Interviewer: What is the target, and where does the binder sit on it?

Designer: It is a bacterial ribosomal protein, and the binder, a nanobody, sits on a largely helical patch. Every structure and binding change we discuss is computed, with nothing measured.

Interviewer: The target sequence is: MRGHRDLKVYQSVYRLAMEIFNESKIFPKEERYSLTDQVRRSSRSVAANIAEGYRKRRYPNMFVSKMADADSEATETQVWLDFACDCDYLSQERRDKLVSGYEEVGRMLGSMMSTPEKFKI

The starting nanobody is: QVQLVESGGGSVQPGESLRLSCQASGRITSIHYMAWYRQAPGKQRELVARITESGSTIYGDSAWGRFTISRDNTRNTVYLQMTSLNVEDTAVYYCNGIIRTEDDPDPYSNYWGRGTQVTVSS

This is the structural model for those sequences.
């Protein structure tokens, strides 16, 4: 494994963050420093926390803590997606696809947190 | 230290319901989530359901539509309401928690209960 970039969960959250970046380009200008900023920040933070947790995998509790942080950011991203959909910035179909992606991320992070010894070096 | 104690398991007939409970004890400061996993003989352990501190839930494929996870924050307890049980639900059901304590407040830790047997037979 050549680092965090080889993790399936990392590749998934990176792709989801890029999808959110592209979808949010058309969000209204008045959201630029609010919803748009928040959803971009939280979606990117999922990836950052996974990368940090991977580097700390020598220490299982630190690994679990960073994956829990990533999981929290993934949940927060889903909240922002719900708002974006309810404000009519994002179609229901696109919101459902993105949220389903983050639910899969939650299952992968949960598997990692429940068996941290599999990642220990 | 944290202990997770499951209860509510037992033997039932197909179509019946069971409610599992898991109580977390110890000097708990926060719970990221609590979850139910299950393991049938000869199978790998699989997620049944999880619930975060804020109430957000994720269900495994086999539980969707039939099982409901819920929590009681005042007693650090989670429940799994299982309905329309069938023989393929026969397994040991394990409580899992990602929990932070007063004695080690910085990192979350992973905790497992000992499990409770659920048997569905005709």
């Amino acid at each position: 494994m050549r680092g965090h970039r080889d993790l399936k969960v990392y590749q998934s959250v990176y792709r989801l963050a890029m999808e959110i970046f592209n979808e949010s380009k058309i969000f209204p200008k008045e959201e630029r420093y609010s919803l748009t900023d928040q959803v971009r920040r939280s979606s990117r933070s999922v990836a950052a926390n996974i990368a940090e947790g991977y580097r700390k995998r020598r220490y299982p509790n630190m690994f679990v803590s960073k994956m829990a942080d990533a999981d929290s950011e993934a949940t927060e991203t889903q909240v922002w997606l719900d708002f974006a959909c309810d404000c009519d910035y994002l179609s229901q179909e696109r919101r459902d696809k993105l949220v389903s992606g983050y639910e899969e991320v939650g299952r992968m992070l949960g598997s990692m947190m429940s068996t941290p010894e599999k990642f220990k070096i | 230290q944290v202990q997770l104690v499951e209860s509510g398991g037992g033997s039932v007939q197909p179509g019946e319901s069971l409610r599992l409970s898991c109580q977390a004890s110890g000097r708990i400061t926060s719970i990221h989530y609590m979850a139910w996993y299950r393991q049938a003989p000869g199978k790998q352990r699989e997620l049944v359901a999880r619930i975060t501190e804020s109430g957000s839930t994720i269900y495994g494929d086999s539980a969707w539509g039939r099982f409901t996870i819920s929590r009681d924050n005042t007693r650090n307890t989670v429940y799994l309401q299982m309905t329309s049980l069938n023989v393929e639900d026969t397994a040991v059901y394990y409580c899992n928690g990602i929990i932070r304590t007063e004695d080690d407040p910085d990192p979350y830790s992973n905790y497992w209960g000992r499990g409770t047997q659920v048997t569905v037979s005709s």

We number each chain sequentially, without an antibody scheme. What touches what?

Designer: In the binder's CDR1, H32 hydrogen-bonds to target D71 and Y33 rests on M113. In CDR2, R50 forms a salt bridge with D71, while I58 lies against target G106 and R107. In CDR3, I98 meets target V64 and M113, and positions 107 to 110 reach N61, S65, A68 and S114. We compare each mutant with the best design so far, the reference.

Interviewer: Would the T101R+S109G mutant bind less well than the starting design?

Designer: No, it is predicted to bind better, and becomes the reference. Glycine gives up serine's hydrogen bond to target N61 and only grazes it. Position 101, also in CDR3, has no lasting target contact before or after. Glycine may let the loop bend more comfortably, but either mutation could be responsible.

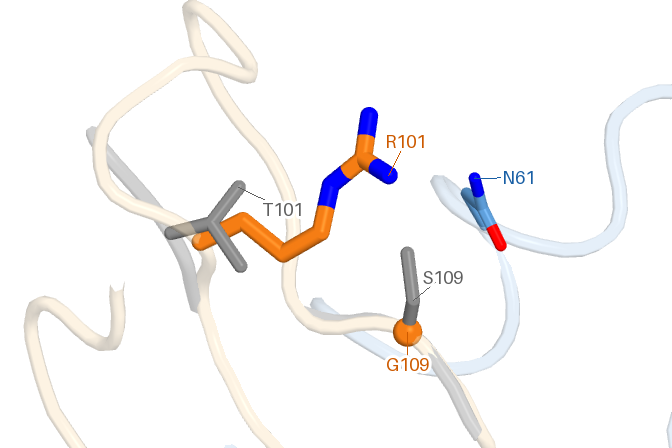
T101R+S109G with target N61, showing old side chains in gray, new ones in orange and target residues in blue. Here and below, any dashes link polar atoms that lie close in one sampled model; some don't hold up in repeat predictions, and the text doesn't count them.

Interviewer: What's the binding verdict on N110S?

Designer: No real predicted change, so the reference stays. Binder N110 rests on target S114 and hydrogen-bonds to its backbone. The shorter serine bonds to the backbone of neighboring M113 instead, apparently a fair exchange between small polar side chains.

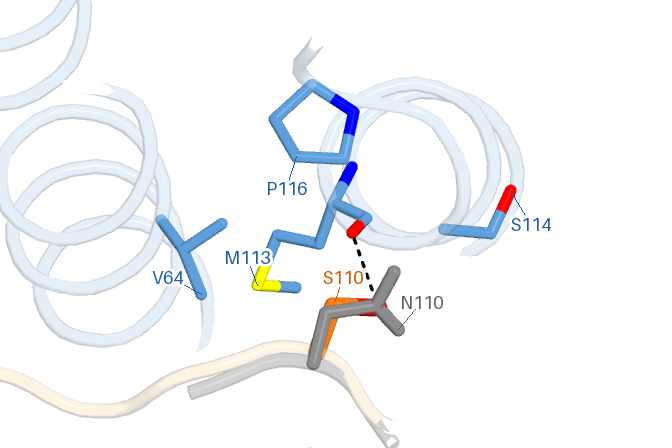
N110S with target V64, M113, S114 and P116.

Interviewer: Does I58Q+N110L improve binding?

Designer: No, predicted binding is far worse. The mutant has no reliable placement, so its new contacts are unknown. Glutamine puts a polar group where I58 covers target G106 and R107, and leucine cannot make N110's side-chain hydrogen bond. Either could be costly.

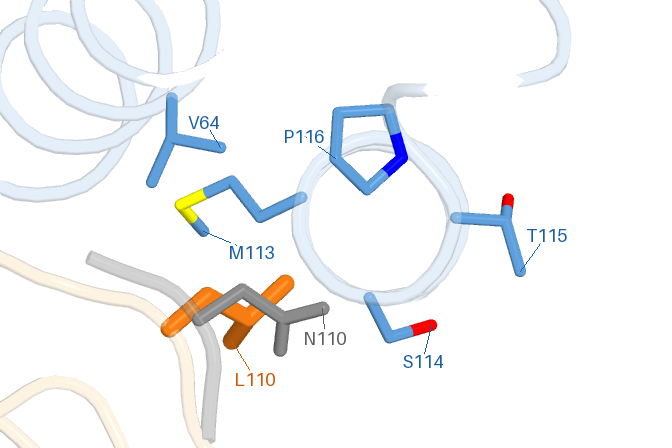
N110L, overlaid on the reference pose, near target M113, S114 and P116.

Interviewer: What is R50N+N110Q likely to do?

Designer: Likely diminish binding greatly, with no dependable complex predicted. The short, neutral asparagine cannot replace R50's salt bridge to target D71. Glutamine keeps N110's amide but adds a carbon, perhaps overshooting the S114 backbone. Their effects can't be separated here.

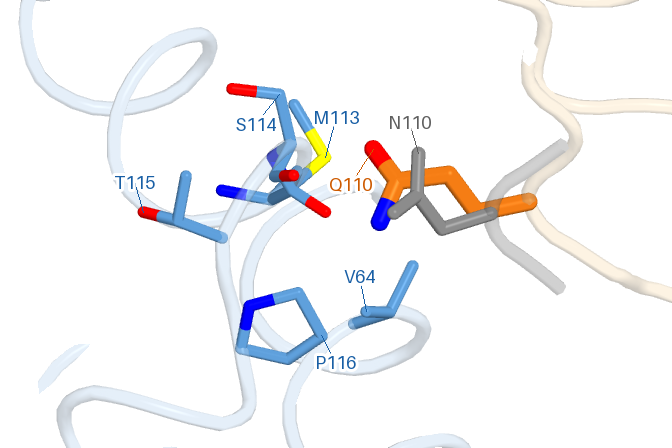
N110Q, overlaid on the reference pose, near target M113, S114 and P116.

Interviewer: Which direction does binding move with I98V?

Designer: Sharply downward in the prediction. Valine still touches target V64 and M113, and binder Y33 even gains contact with target G110, so the contacts don't explain the drop. Possibly the missing carbon leaves this hydrophobic spot underfilled.

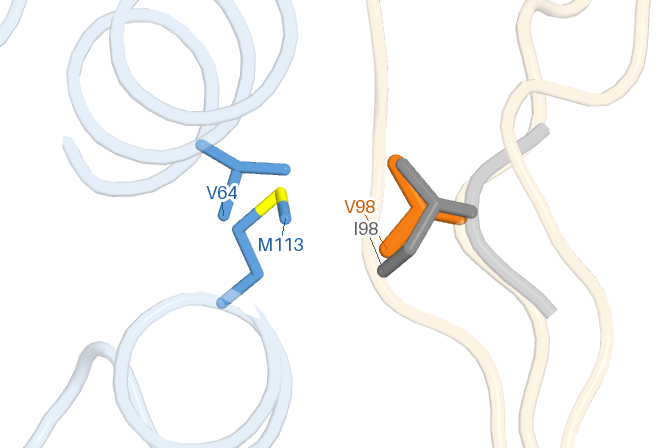
I98V with target V64 and M113.

Interviewer: Is N110Y a stronger binder than the reference, or a weaker one?

Designer: A far weaker one, as modelled, and its position on the target is uncertain. Asparagine sits close against the backbone of target S114, where a large aromatic ring probably has too little room.

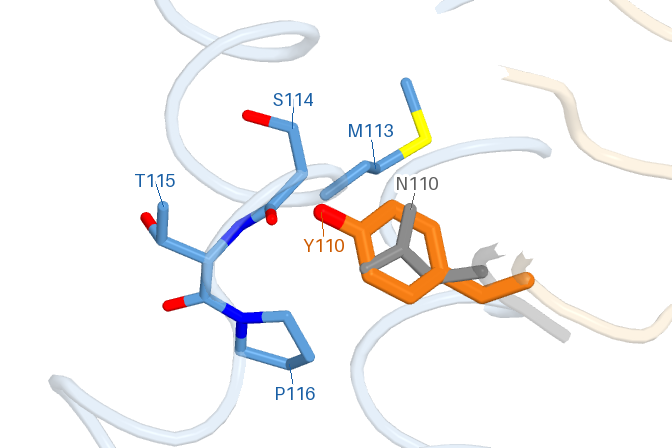
N110Y, overlaid on the reference pose, with target M113, S114, T115 and P116.

Interviewer: Would I98L bind less well than the reference?

Designer: Yes, far less well by prediction, with no trustworthy arrangement to inspect. Leucine matches isoleucine in size but branches farther from the backbone. Together with valine's result, that suggests target V64 and M113 call for a particular shape as well as hydrophobic bulk.

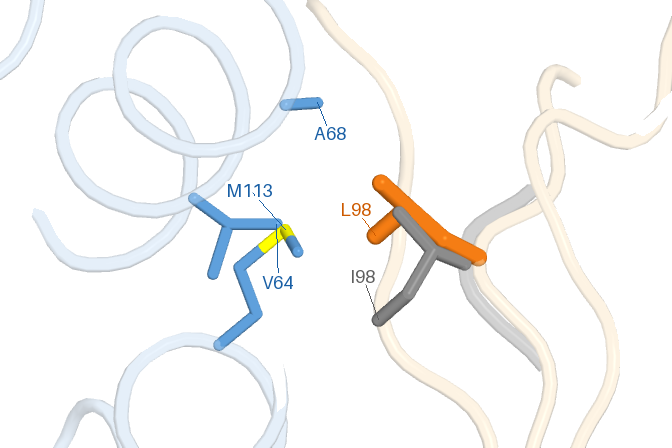
I98L, overlaid on the reference pose, with target V64, A68 and M113.

Interviewer: What's the verdict on I58W?

Designer: Unfavorable: much weaker predicted binding, and no clear docking position. Binder I58 lies against target G106 and R107. Because glycine has no side chain, that means sitting near the helix backbone, which may be unable to make way for tryptophan.

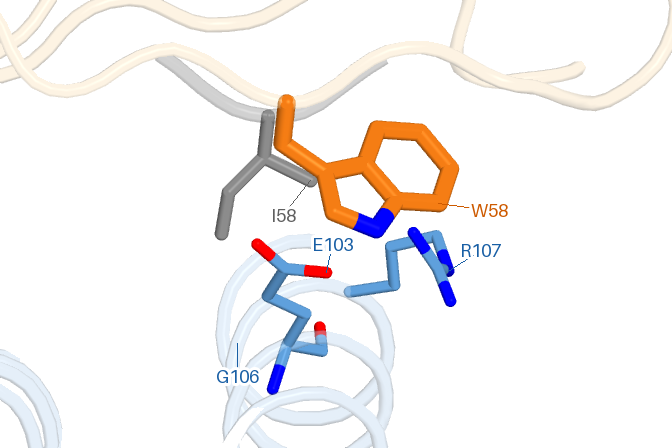
I58W, overlaid on the reference pose, with target E103, G106 and R107.

Interviewer: Does Y108F make it bind better?

Designer: No, computed binding stays about the same, and we keep tyrosine. Phenylalanine preserves the contact with target A68 and the hydrogen bond from its own backbone to S65. It also leans on S65, while binder Y33 picks up target G110. The tyrosine hydroxyl seems dispensable.

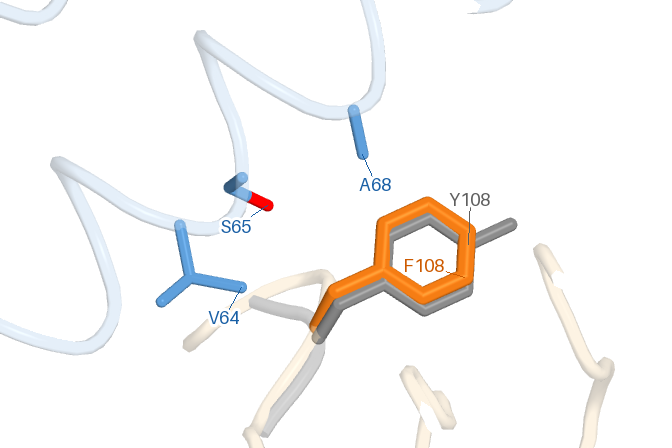
Y108F with target V64, S65 and A68.

Interviewer: What would you expect from G109A?

Designer: A large loss of predicted binding, with no settled placement. Binder G109 only brushes target N61, so its contacts offer little explanation. Glycine allows backbone angles that other residues resist, and even a methyl group might strain or crowd this turn.

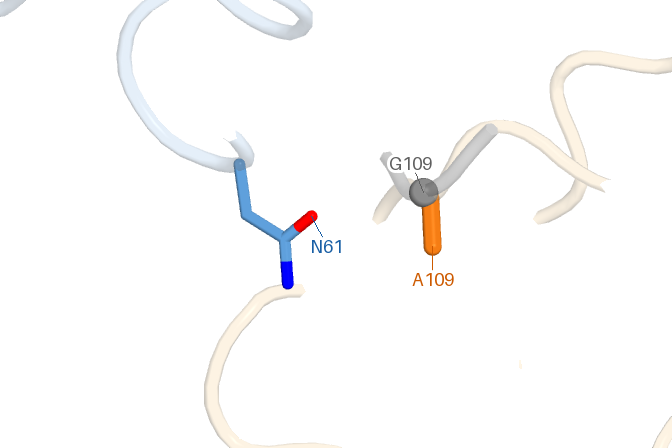
G109A, overlaid on the reference pose, with target N61.

Interviewer: Which way does binding go with I58E+P107F?

Designer: Steeply downward, as computed, and the new contacts can't be established. Glutamate brings a negative charge to I58's site, near target R107 but also the acidic E103. Phenylalanine adds bulk where proline meets target N61. Repulsion or crowding is plausible, but neither is isolated.

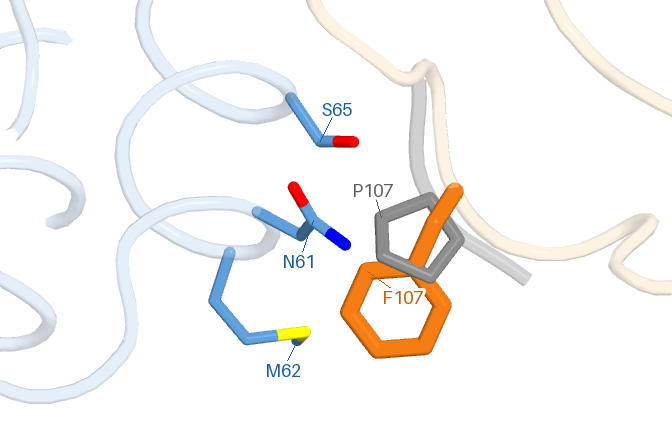
P107F, overlaid on the reference pose, with target N61, M62 and S65.

Interviewer: Is P107A stronger or weaker than the reference?

Designer: Stronger, the prediction says, so it joins T101R+S109G in the new reference. Alanine rests on target N61 just as proline does, leaving the gain unexplained by contacts. Removing proline's ring may relax CDR3 while keeping the side chain small.

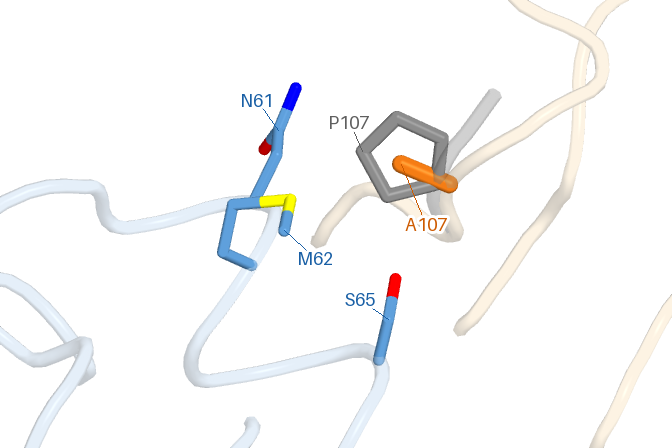
P107A with target N61, M62 and S65.

Interviewer: Would Y33R bind less well than this reference?

Designer: Yes, it is predicted to be far weaker. Arginine trades tyrosine's contact with target M113 for packing against G110 and a hydrogen bond to that residue's backbone. Binder I58 also reaches target E103. Those additions may not repay the cost of placing a charge beside a hydrophobic patch.

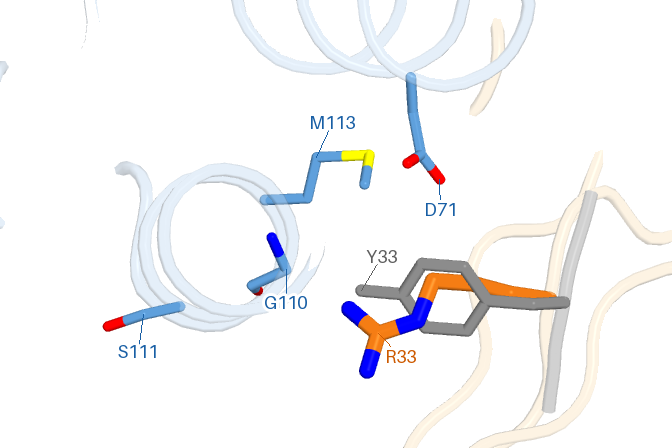
Y33R with target D71, G110, S111 and M113.

Interviewer: And the verdict on R100K+N110S?

Designer: Indifferent: predicted binding holds level, and neither mutation is kept. Neither arginine nor lysine at 100 steadily engages the target. Serine again bonds to the backbone of target M113, replacing asparagine's contacts with S114 and, in this reference, P116. Binder H32 loses its packing against M113, with no evident net cost.

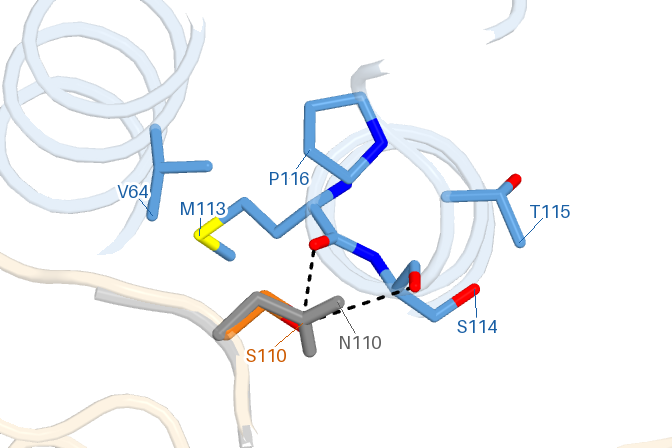
N110S with target V64, M113, S114, T115 and P116.

Interviewer: Does Y33L strengthen binding?

Designer: Yes, predicted binding goes up, and this mutant becomes the reference. Where tyrosine rests on target M113, leucine only skims M113 and D71. Meanwhile, binder R50 gains contact with target G106, and I58 with E103. A smaller, uncharged side chain may let CDR2 settle closer, though the E103 contact alone is no guarantee, since Y33R has it too.

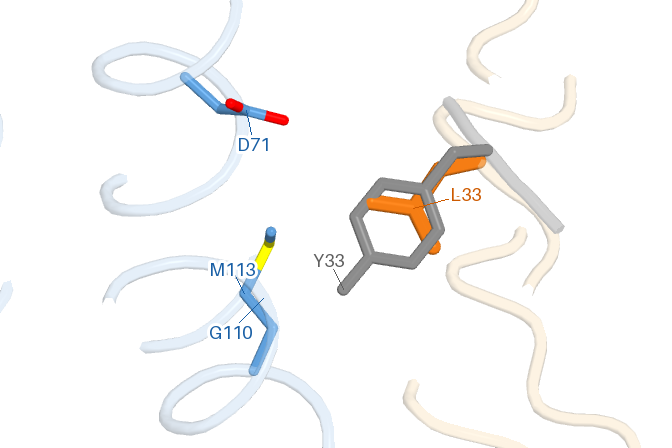
Y33L with target D71, G110 and M113.

Interviewer: What is H32S+L33G likely to do?

Designer: Weaken binding severely, according to the prediction, which yields no convincing complex. Binder H32 hydrogen-bonds to target D71 and nestles against A68, D71 and M113, a span serine probably cannot cover. Glycine removes the neighboring leucine side chain and may loosen CDR1, so I can't blame just one.

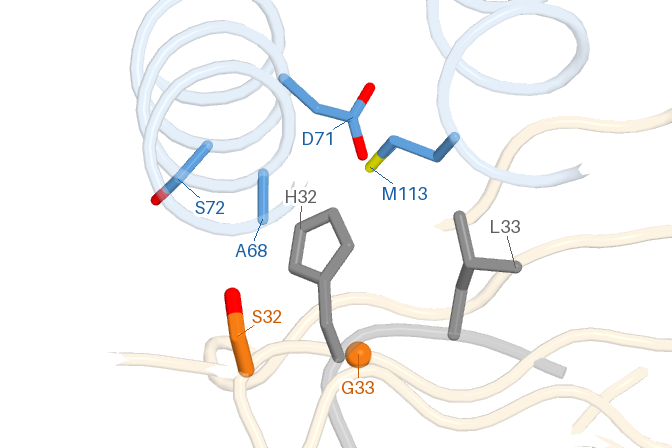
H32S+L33G, overlaid on the reference pose, with target A68, D71, S72 and M113.

Interviewer: Where does binding move with Y108M+N110G?

Designer: Far downward, as modelled. Methionine loses Y108's backbone hydrogen bond to target S65 and its packing on S65 and A68, leaving only glancing contacts. Glycine gives up N110's hold on target S114 and P116 and hardly reaches M113. Binder I98 also loses target V64, suggesting that the pair loosens CDR3 more widely.

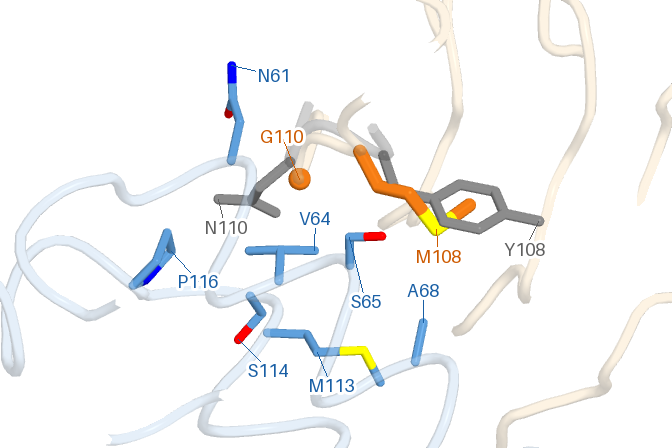
Y108M+N110G with target N61, V64, S65, A68, M113, S114 and P116.

Interviewer: Which better describes I58T+Y59M, stronger or weaker?

Designer: Much weaker in the prediction. Threonine keeps I58's contact with target R107 but loses E103 and G106. Binder Y59's backbone hydrogen bond to R107 fades to a light touch with methionine, and binder A107 loses target N61. Methionine has the same backbone groups, so the lost bond suggests a shift, which either mutation might cause.

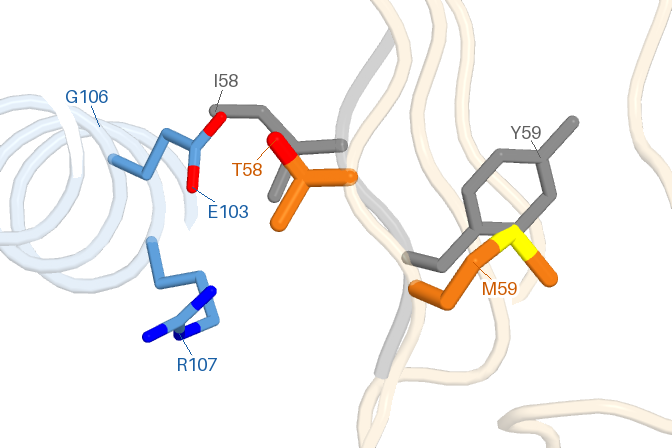
I58T+Y59M with target E103, G106 and R107.

Interviewer: Which design comes out best overall?

Designer: The one carrying Y33L+T101R+P107A+S109G. It is predicted to bind far better than the start, with a confidently modelled interface. Its sequence is: QVQLVESGGGSVQPGESLRLSCQASGRITSIHLMAWYRQAPGKQRELVARITESGSTIYGDSAWGRFTISRDNTRNTVYLQMTSLNVEDTAVYYCNGIIRREDDPDAYGNYWGRGTQVTVSS

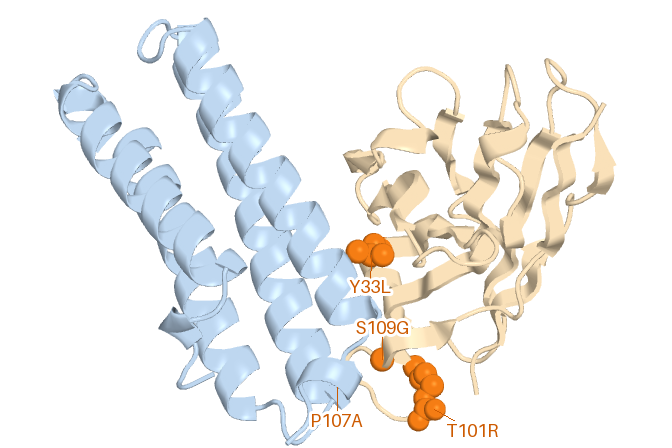
The whole final complex, with the target pale blue, the binder pale orange and the side chains changed by Y33L+T101R+P107A+S109G as orange spheres.

Interviewer: So what does this target want from a binder?

Designer: The predictions favor polar anchors around closely fitted hydrophobic contacts. Target D71 takes a hydrogen bond from binder H32 and a salt bridge from R50. Isoleucine suits position 98, against target V64 and M113, and position 58, against E103, G106 and R107. Binder L47 and the Y59 backbone also hold R107. Position 108 accepts either tyrosine or phenylalanine over target S65 and A68. Position 110 does best with asparagine or serine bonding to the target backbone, as framework W112 also does.

Beside those anchors, the predictions favor modest side chains: leucine at 33, alanine at 107 and glycine at 109. They argue against arginine at 33, large rings at 58 or 110, and stripping down the CDR1 or CDR3 contacts. Even conservative mutations need care, since I98V, I98L and G109A each carry a large predicted cost.